The binder covered a mostly helical surface on a DUF4783 domain-containing protein from Flavobacteriales. That surface took in a hydrophobic stretch at the N-terminus, a tyrosine-rich loop and two helices near the C-terminus, where charged side chains stood among nonpolar ones. The binder was a 66-residue miniprotein of three helices, with a long loop after the first.

Target sequence: MKKLVYTLMFLVGFATIGFAQEATEIAMTEGSAELEKSKTEGEYVFIFNGKTEADISAAASYYTHYFKVNFDESTQKISLAMVENDTRGRAVIMRFLVASGVRHVDVDGKVISVGDFMTSYLQ

Starting binder sequence: QINFSKEEKEAFYEALYRLWAKPLDEEGEPPPFSEEEKAQLRMLAEIAKHSPELQREFDRYRKATQ

Backbone model:
Amino acid sequence: MKKLVYTLMFLVGFATIGFAQEATEIAMTEGSAELEKSKTEGEYVFIFNGKTEADISAAASYYTHYFKVNFDESTQKISLAMVENDTRGRAVIMRFLVASGVRHVDVDGKVISVGDFMTSYLQ
Amino acid sequence: QINFSKEEKEAFYEALYRLWAKPLDEEGEPPPFSEEEKAQLRMLAEIAKHSPELQREFDRYRKATQ
């Protein structure tokens, strides 16, 4: 038990290099109806606060096998057009969100964890 | 069971998500974990055994990365 506490304290030291612990980015969505349509059609839309087109392009460059990312400057919307609309590609959306600093997602005004979002809307 | 503090839970979540969000390689696959990352994963797995909340998040990670 003391070994576990000691190990956890060591991990806390590494966590100090993380972003957004208290200021976790919330990704906005167009709501649950649009998310269900997105799952069928293979195009997802998010709105990220505090990100530039350059930030989005840099993050997106690692995921081109799974989706193409477009940023609409006039609406601040980020669209993900799936290369293949399958469970694996949708799981990669989760990786993209987390890599972009997202920890929570707003769906219909309800803010849920990114893990709950994946389970409820991307499976 | 151990009641972890808010700070300890946040450290656990950040460590887990950092492993989860590794950039994909040129084939679209997660790169293999380094020996350090494997050790971190073993530590997180052991910690999770003592907290149902953390175990749930750990299991999501494993399911998502299969």
């Amino acid at each position: 038990m003391k070994k576990l506490v000691y190990t956890l304290m060591f991990l806390v030291g590494f966590a100090t290099i993380g972003f957004a612990q208290e200021a976790t980015e919330i990704a906005m969505t167009e709501g649950s109806a649009e998310l269900e349509k997105s799952k069928t059609e293979g195009e997802y839309v998010f709105i990220f606060n505090g990100k530039t087109e350059a930030d989005i392009s840099a993050a997106a460059s690692y995921y081109t096998h799974y989706f193409k990312v477009n940023f609409d400057e006039s609406t601040q919307k980020i669209s993900l057009a799936m290369v293949e609309n399958d469970t694996r590609g949708r799981a990669v959306i989760m990786r993209f969100l987390v890599a972009s600093g997202v920890r929570h997602v707003d769906v219909d005004g309800k803010v849920i964890s990114v893990g709950d979002f994946m389970t409820s809307y991307l499976q | 069971q151990i009641n972890f503090s808010k700070e300890e839970k946040e450290a656990f979540y950040e460590a887990l998500y950092r492993l989860w969000a590794k950039p994909l390689d040129e084939e679209g696959e997660p790169p293999p974990f380094s020996e350090e990352e494997k050790a971190q994963l073993r530590m997180l797995a052991e910690i999770a055994k003592h907290s149902p909340e953390l175990q749930r998040e750990f299991d999501r990670y494993r399911k998502a990365t299969q």

All structures were computed, and every verdict on binding came from a predicted score for the interface, not from measurement. Each variant was made from, and compared with, the best design so far, called the template. All replacements were in the binder.

## Variant 1: E46→I

Replacing E46 in the second helix with isoleucine left the score essentially level. The glutamate had made no steady contact with the target, whereas the isoleucine packed against target L8, and binder F12 picked up target M9. A nonpolar side chain suited this greasy stretch chemically, but the added contacts brought no predicted advantage, and the template was kept.

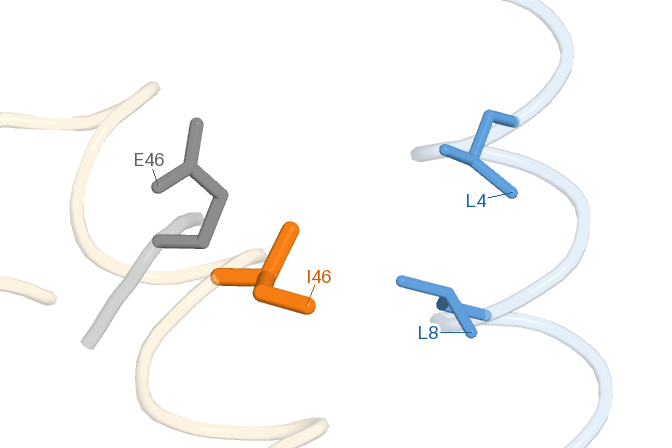
E46→I beside target L4 and L8, with the old side chain in gray, the new one in orange and target residues in blue. In every panel, a dashed line is a polar contact in that particular model; the text counts only contacts that most of the models share.

## Variant 2: G28→E

G28→E, in the long loop, was inferior by the score. The glycine had formed a backbone hydrogen bond to target Y66, and with glutamate the binder could not be placed reliably. Glycine fits tight spaces and adopts backbone angles that other residues resist, so a side chain here may have disturbed the loop's approach.

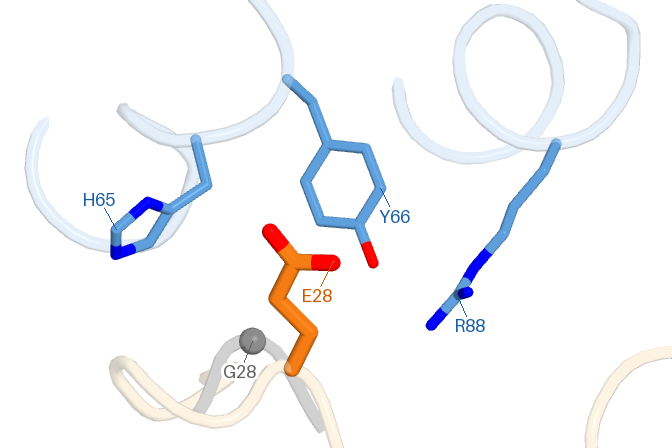
G28→E with target H65, Y66 and R88.

## Variant 3: R60→G and T65→P

Two replacements in the third helix, R60→G and T65→P, together gave a predicted loss. R60 had rested against target G115 and D116 and formed a salt bridge with the latter, while T65 only grazed target R95. The variant had no dependable binding pose. Glycine removed the charged side chain, and both glycine and proline tend to destabilize helices, so either change could have contributed.

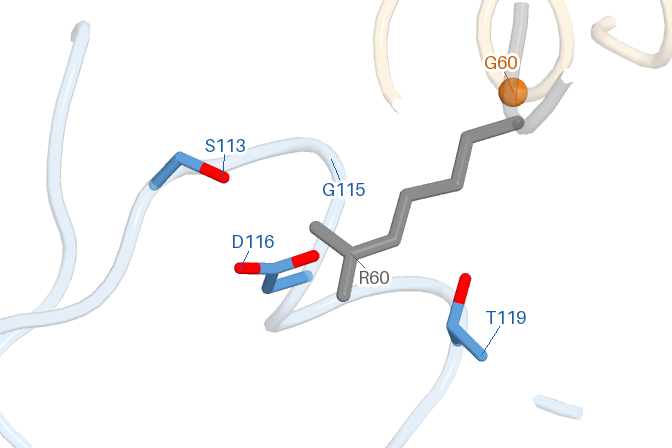
R60→G with target S113, G115, D116 and T119.

## Variant 4: W20→L

With W20→L in the first helix, the modelled interaction got weaker. The tryptophan had lain across target M94, R95 and M118, with a backbone hydrogen bond to R95. The leucine variant's position on the target was uncertain. Leucine is also hydrophobic, but it probably lacked the breadth to span methionines on two different target helices.

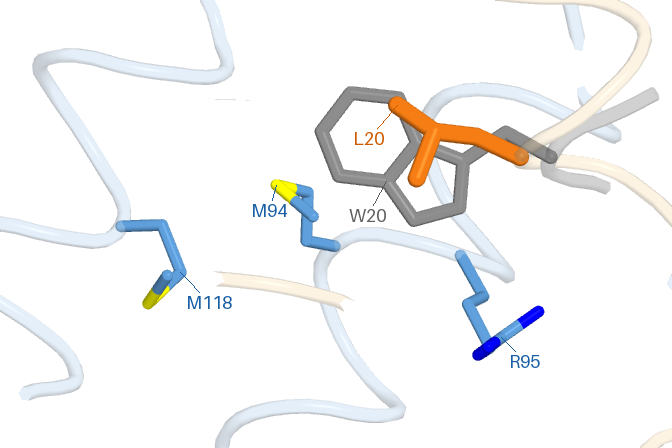
W20→L with target M94, R95 and M118.

## Variant 5: E27→P and E29→D

The loop replacements E27→P and E29→D were expected to hurt as a pair. E27 had only brushed target H65, but E29 had made a salt bridge with target R88. No trustworthy pose emerged for the variant. Aspartate keeps the charge with one carbon less of reach, and proline restricts the backbone, here right beside binder G28. The two effects could not be separated.

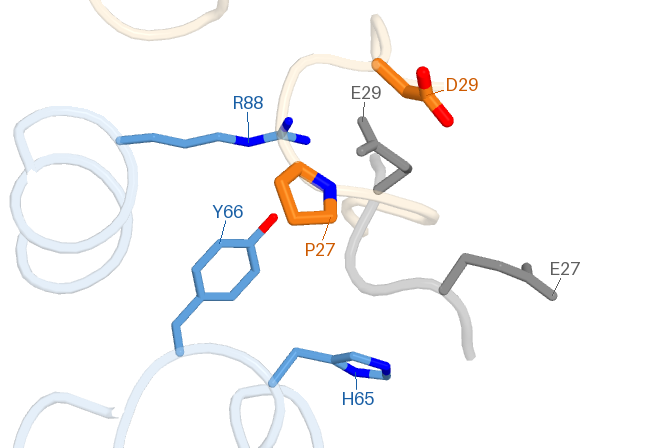
E27→P and E29→D, laid onto the template's pose, with target H65, Y66 and R88.

## Variant 6: P23→F

P23→F, near the start of the loop, produced a large predicted loss. The proline had packed against target Y62, and the phenylalanine variant could not be docked with confidence. Although two aromatic rings can pair well, phenylalanine is much bulkier and does not hold the backbone as proline does. The site seemed to favor a compact, rigid residue.

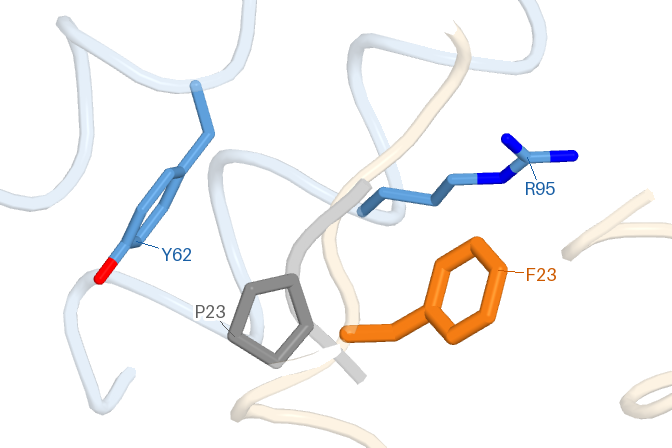
P23→F with target Y62 and R95.

## Variant 7: E14→Q

Changing E14 in the first helix to glutamine made the modelled interaction weaker. The glutamate had formed a salt bridge with target R103, and without it the predicted placement became unreliable. Glutamine has nearly the same size and shape and can still form hydrogen bonds, which pointed to the negative charge as the useful feature.

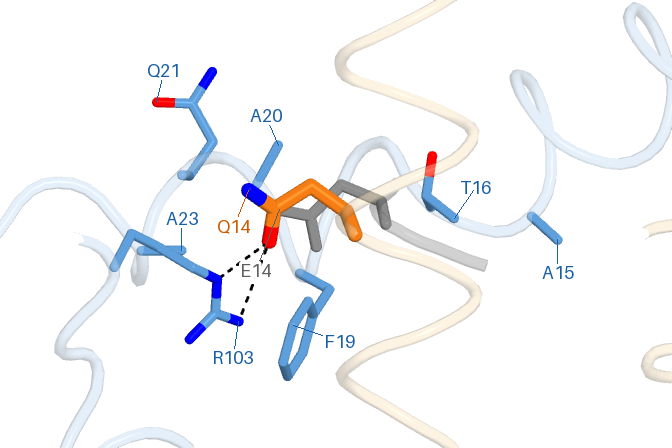
E14→Q with target R103 and neighbors including F19 and Q21.

## Variant 8: K22→I

K22→I, at the entrance to the loop, was superior by the score. Lysine and isoleucine both made a backbone hydrogen bond to target R95. Elsewhere, binder R60 gained packing against target M118, while backbone hydrogen bonds from binder W20 to target R95 and from binder E26 to target H65 were lost.

This mixed exchange did not clearly explain the result. Removing a positive charge near the target's arginine may have helped, as may a change in the loop's shape. The variant became the template.

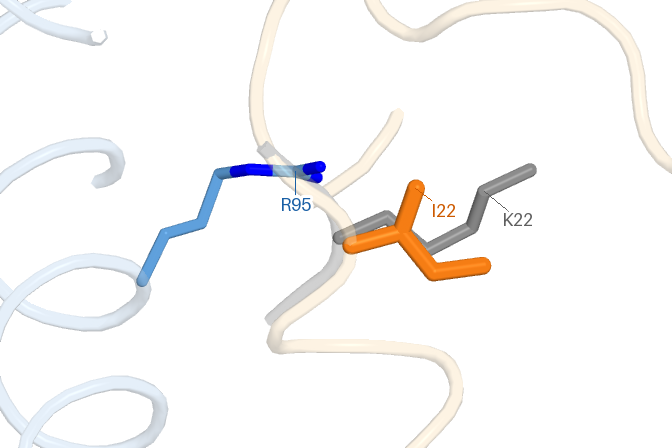
K22→I with target R95.

## Variant 9: R60→Q

R60→Q in the third helix was expected to hurt. In the template, the arginine packed against target G115, D116 and M118, with a salt bridge to D116 and a hydrogen bond to T119. Glutamine kept only the G115 packing and a hydrogen bond to D116, and binder W20 also lost touch with target M118. The shorter, neutral side chain apparently could not engage as much of this helix as arginine had.

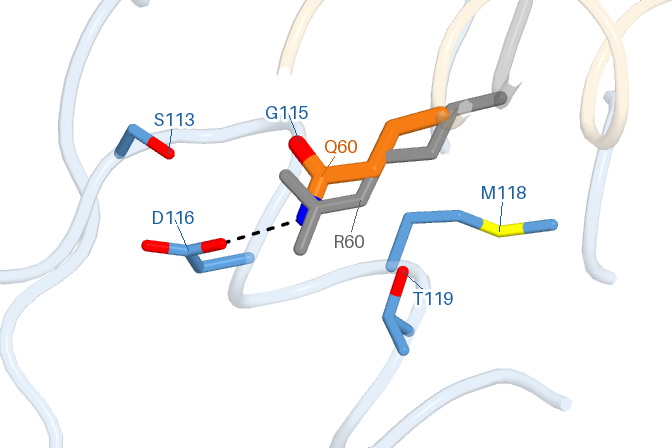
R60→Q with target G115, D116, M118 and T119.

## Variant 10: G28→Q

Glutamine in place of G28 was far inferior by the score. The template's loop had a backbone hydrogen bond from this glycine to target Y66, whereas the variant had no credible pose. Since glutamine is neutral, charge alone was unlikely to explain the earlier result with glutamate.

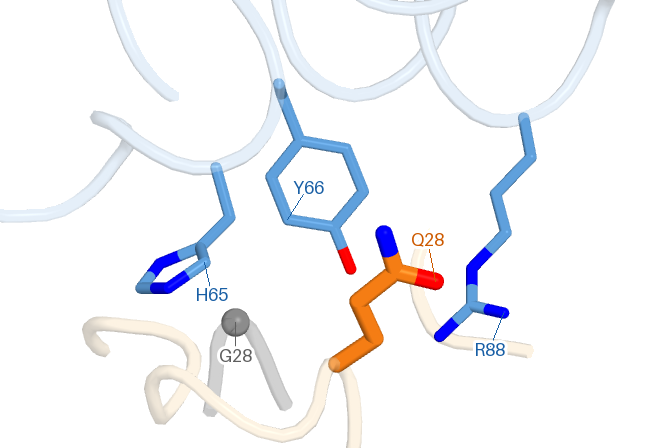
G28→Q with target H65, Y66 and R88.

## Variant 11: G28→L

With G28→L, the modelled interaction got much weaker. Again, a loop that had been hydrogen-bonded to target Y66 gave way to an uncertain placement. Acidic, neutral polar and hydrophobic side chains had now all scored below glycine, suggesting that the position needed its small size or backbone freedom.

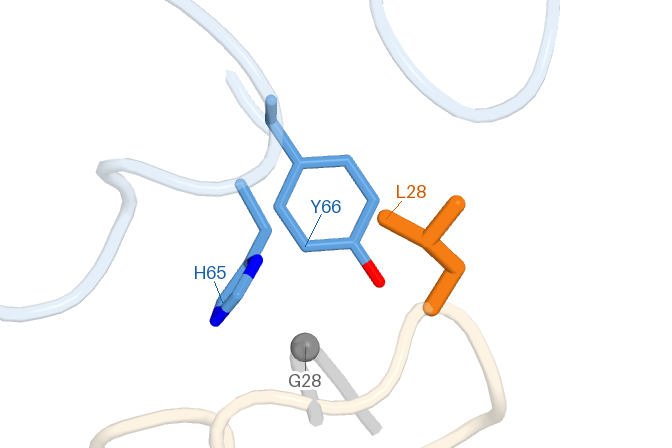
G28→L with target H65 and Y66.

## Variant 12: Y17→I

Y17→I in the first helix brought a large predicted loss. The tyrosine had packed against target V98, R103 and V114, and the isoleucine variant did not settle into a reliable pose. A flat aromatic ring can cover valines while lying along an arginine side chain. The shorter, branched isoleucine probably could not do both.

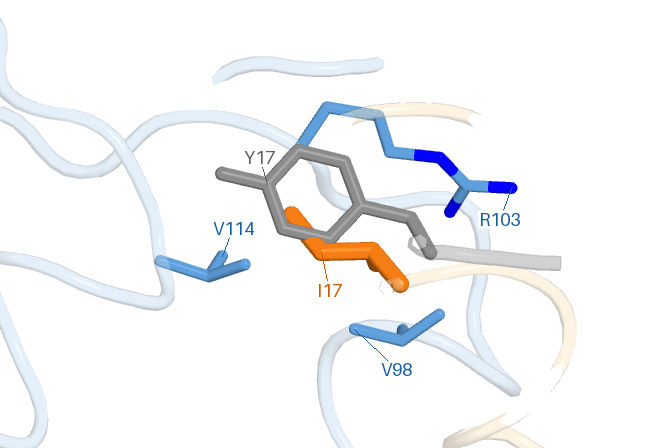
Y17→I with target V98, R103 and V114.

## Variant 13: E10→L

E10→L in the first helix brought a large predicted gain. Neither the glutamate nor the leucine made a steady contact with the target in these models. The new contacts appeared elsewhere, between binder I2 and target M1 and between binder A11 and target L8.

The effect therefore looked indirect. Leucine favors helices and removed a charge from a region facing the target's hydrophobic N-terminal stretch, which may have let the two lie closer. The variant became the template, carrying L10 and I22.

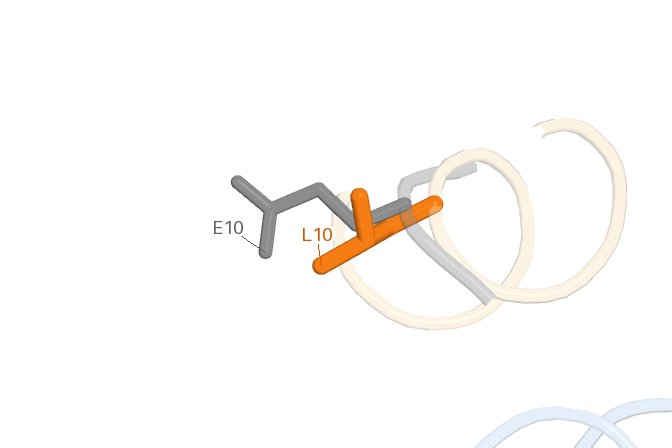
E10→L, with no target residue close enough to be drawn.

## Variant 14: R60→K

R60→K in the third helix was far inferior by the score. Lysine preserved the salt bridge with target D116 and packed against target G115 and T119, but it lost arginine's packing on D116 and M118 and the hydrogen bond to T119. Binder E57 also came close to the like-charged target D116, and binder Y17 lost its contact with target V98.

Positive charge alone was evidently not enough. Together with the glutamine result, this suggested that arginine's reach and broad guanidinium group, able to serve several partners at once, were what suited the site.

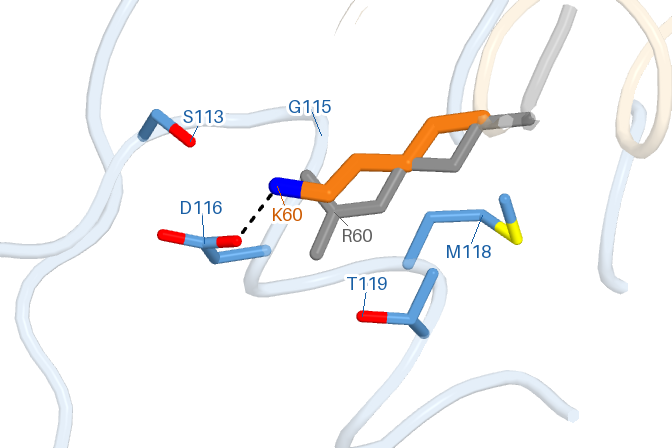
R60→K with target G115, D116, M118 and T119.

## Variant 15: I22→L and E27→Q

Combining I22→L and E27→Q in the loop made the modelled interaction stronger. Leucine kept the backbone hydrogen bond to target R95 and added one to target Y63. Binder A21 also gained a backbone hydrogen bond to target Y63, and binder L24 formed a backbone-to-backbone bond with target Y62. Q27, like E27, made only glancing contact with target H65.

Leucine is not branched next to the backbone as isoleucine is, and may have let the loop fit more closely. Neither replacement was tested alone, however, so the credit belonged to the pair. Both were carried into the template.

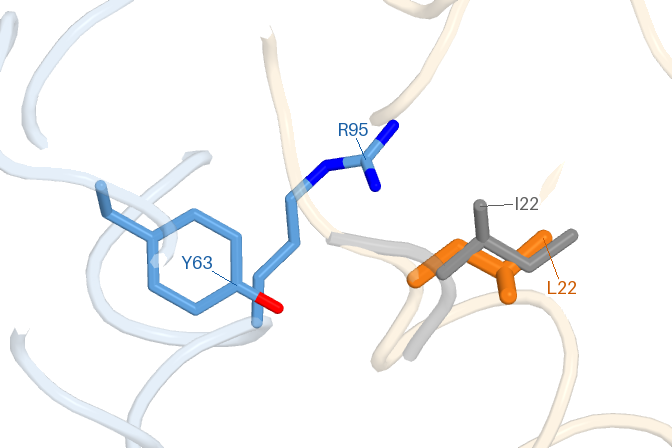
I22→L with target Y63 and R95.

## Variant 16: F12→Y and Y17→R

F12→Y and Y17→R, both in the first helix, together gave a large predicted loss. F12 had only skimmed target L8, whereas Y17 had packed against target V98, R103 and V114. The variant's pose was uncertain. Arginine would put a positive charge beside target R103 and remove the ring from the valines, consistent with the isoleucine result, although the added hydroxyl at binder position 12 may also have played a part.

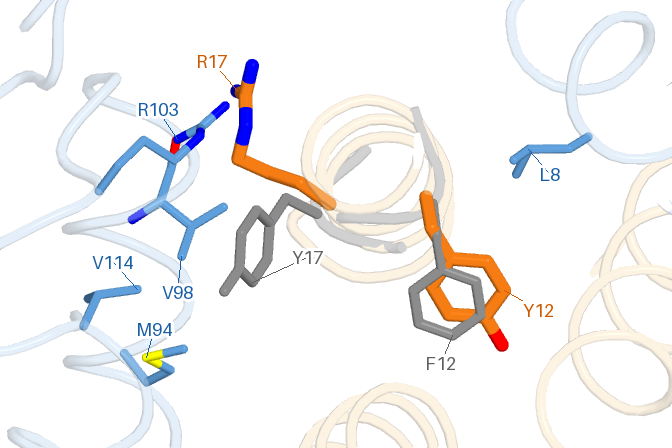
Y17→R and F12→Y, laid onto the template's pose, with target L8, M94, V98, R103 and V114.

## What the predictions favored

The best design was variant 15, which differed from the start by E10→L, K22→L and E27→Q. It was far superior to the start by the score, and its interface was predicted with confidence.

Final binder sequence: QINFSKEEKLAFYEALYRLWALPLDEQGEPPPFSEEEKAQLRMLAEIAKHSPELQREFDRYRKATQ

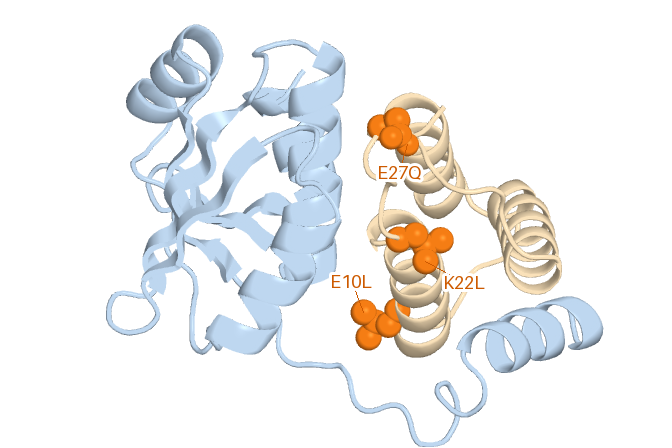
The whole final complex, with the target in pale blue, the binder in pale orange and the side chains that differ from the start as orange spheres.

On the first helix, the predictions favored large aromatic side chains: binder Y17 against target V98, R103 and V114, and binder W20 across target M94 and M118. They also favored an acid at binder position 14 facing target R103 and, on the third helix, arginine at position 60 facing target D116, M118 and T119.

The loop was predicted to hold largely through its backbone, with hydrogen bonds to target Y62, Y63, H65, Y66 and R95. The favored version had a nonpolar residue at binder position 22, proline at 23 and glycine at 28. It also kept binder L24 packed among target Y63, Y66, V92 and R95, and binder E29 paired with target R88, though neither was tested alone. Leucine was strongly favored over glutamate at binder position 10, and it packed against target F19 in the final model. Extra hydrophobic contact from binder position 46 made no clear difference.

The predictions argued against smaller aliphatic residues in place of Y17 or W20, neutralizing E14, trading R60 for glutamine or even lysine, and adding bulk at P23 or G28.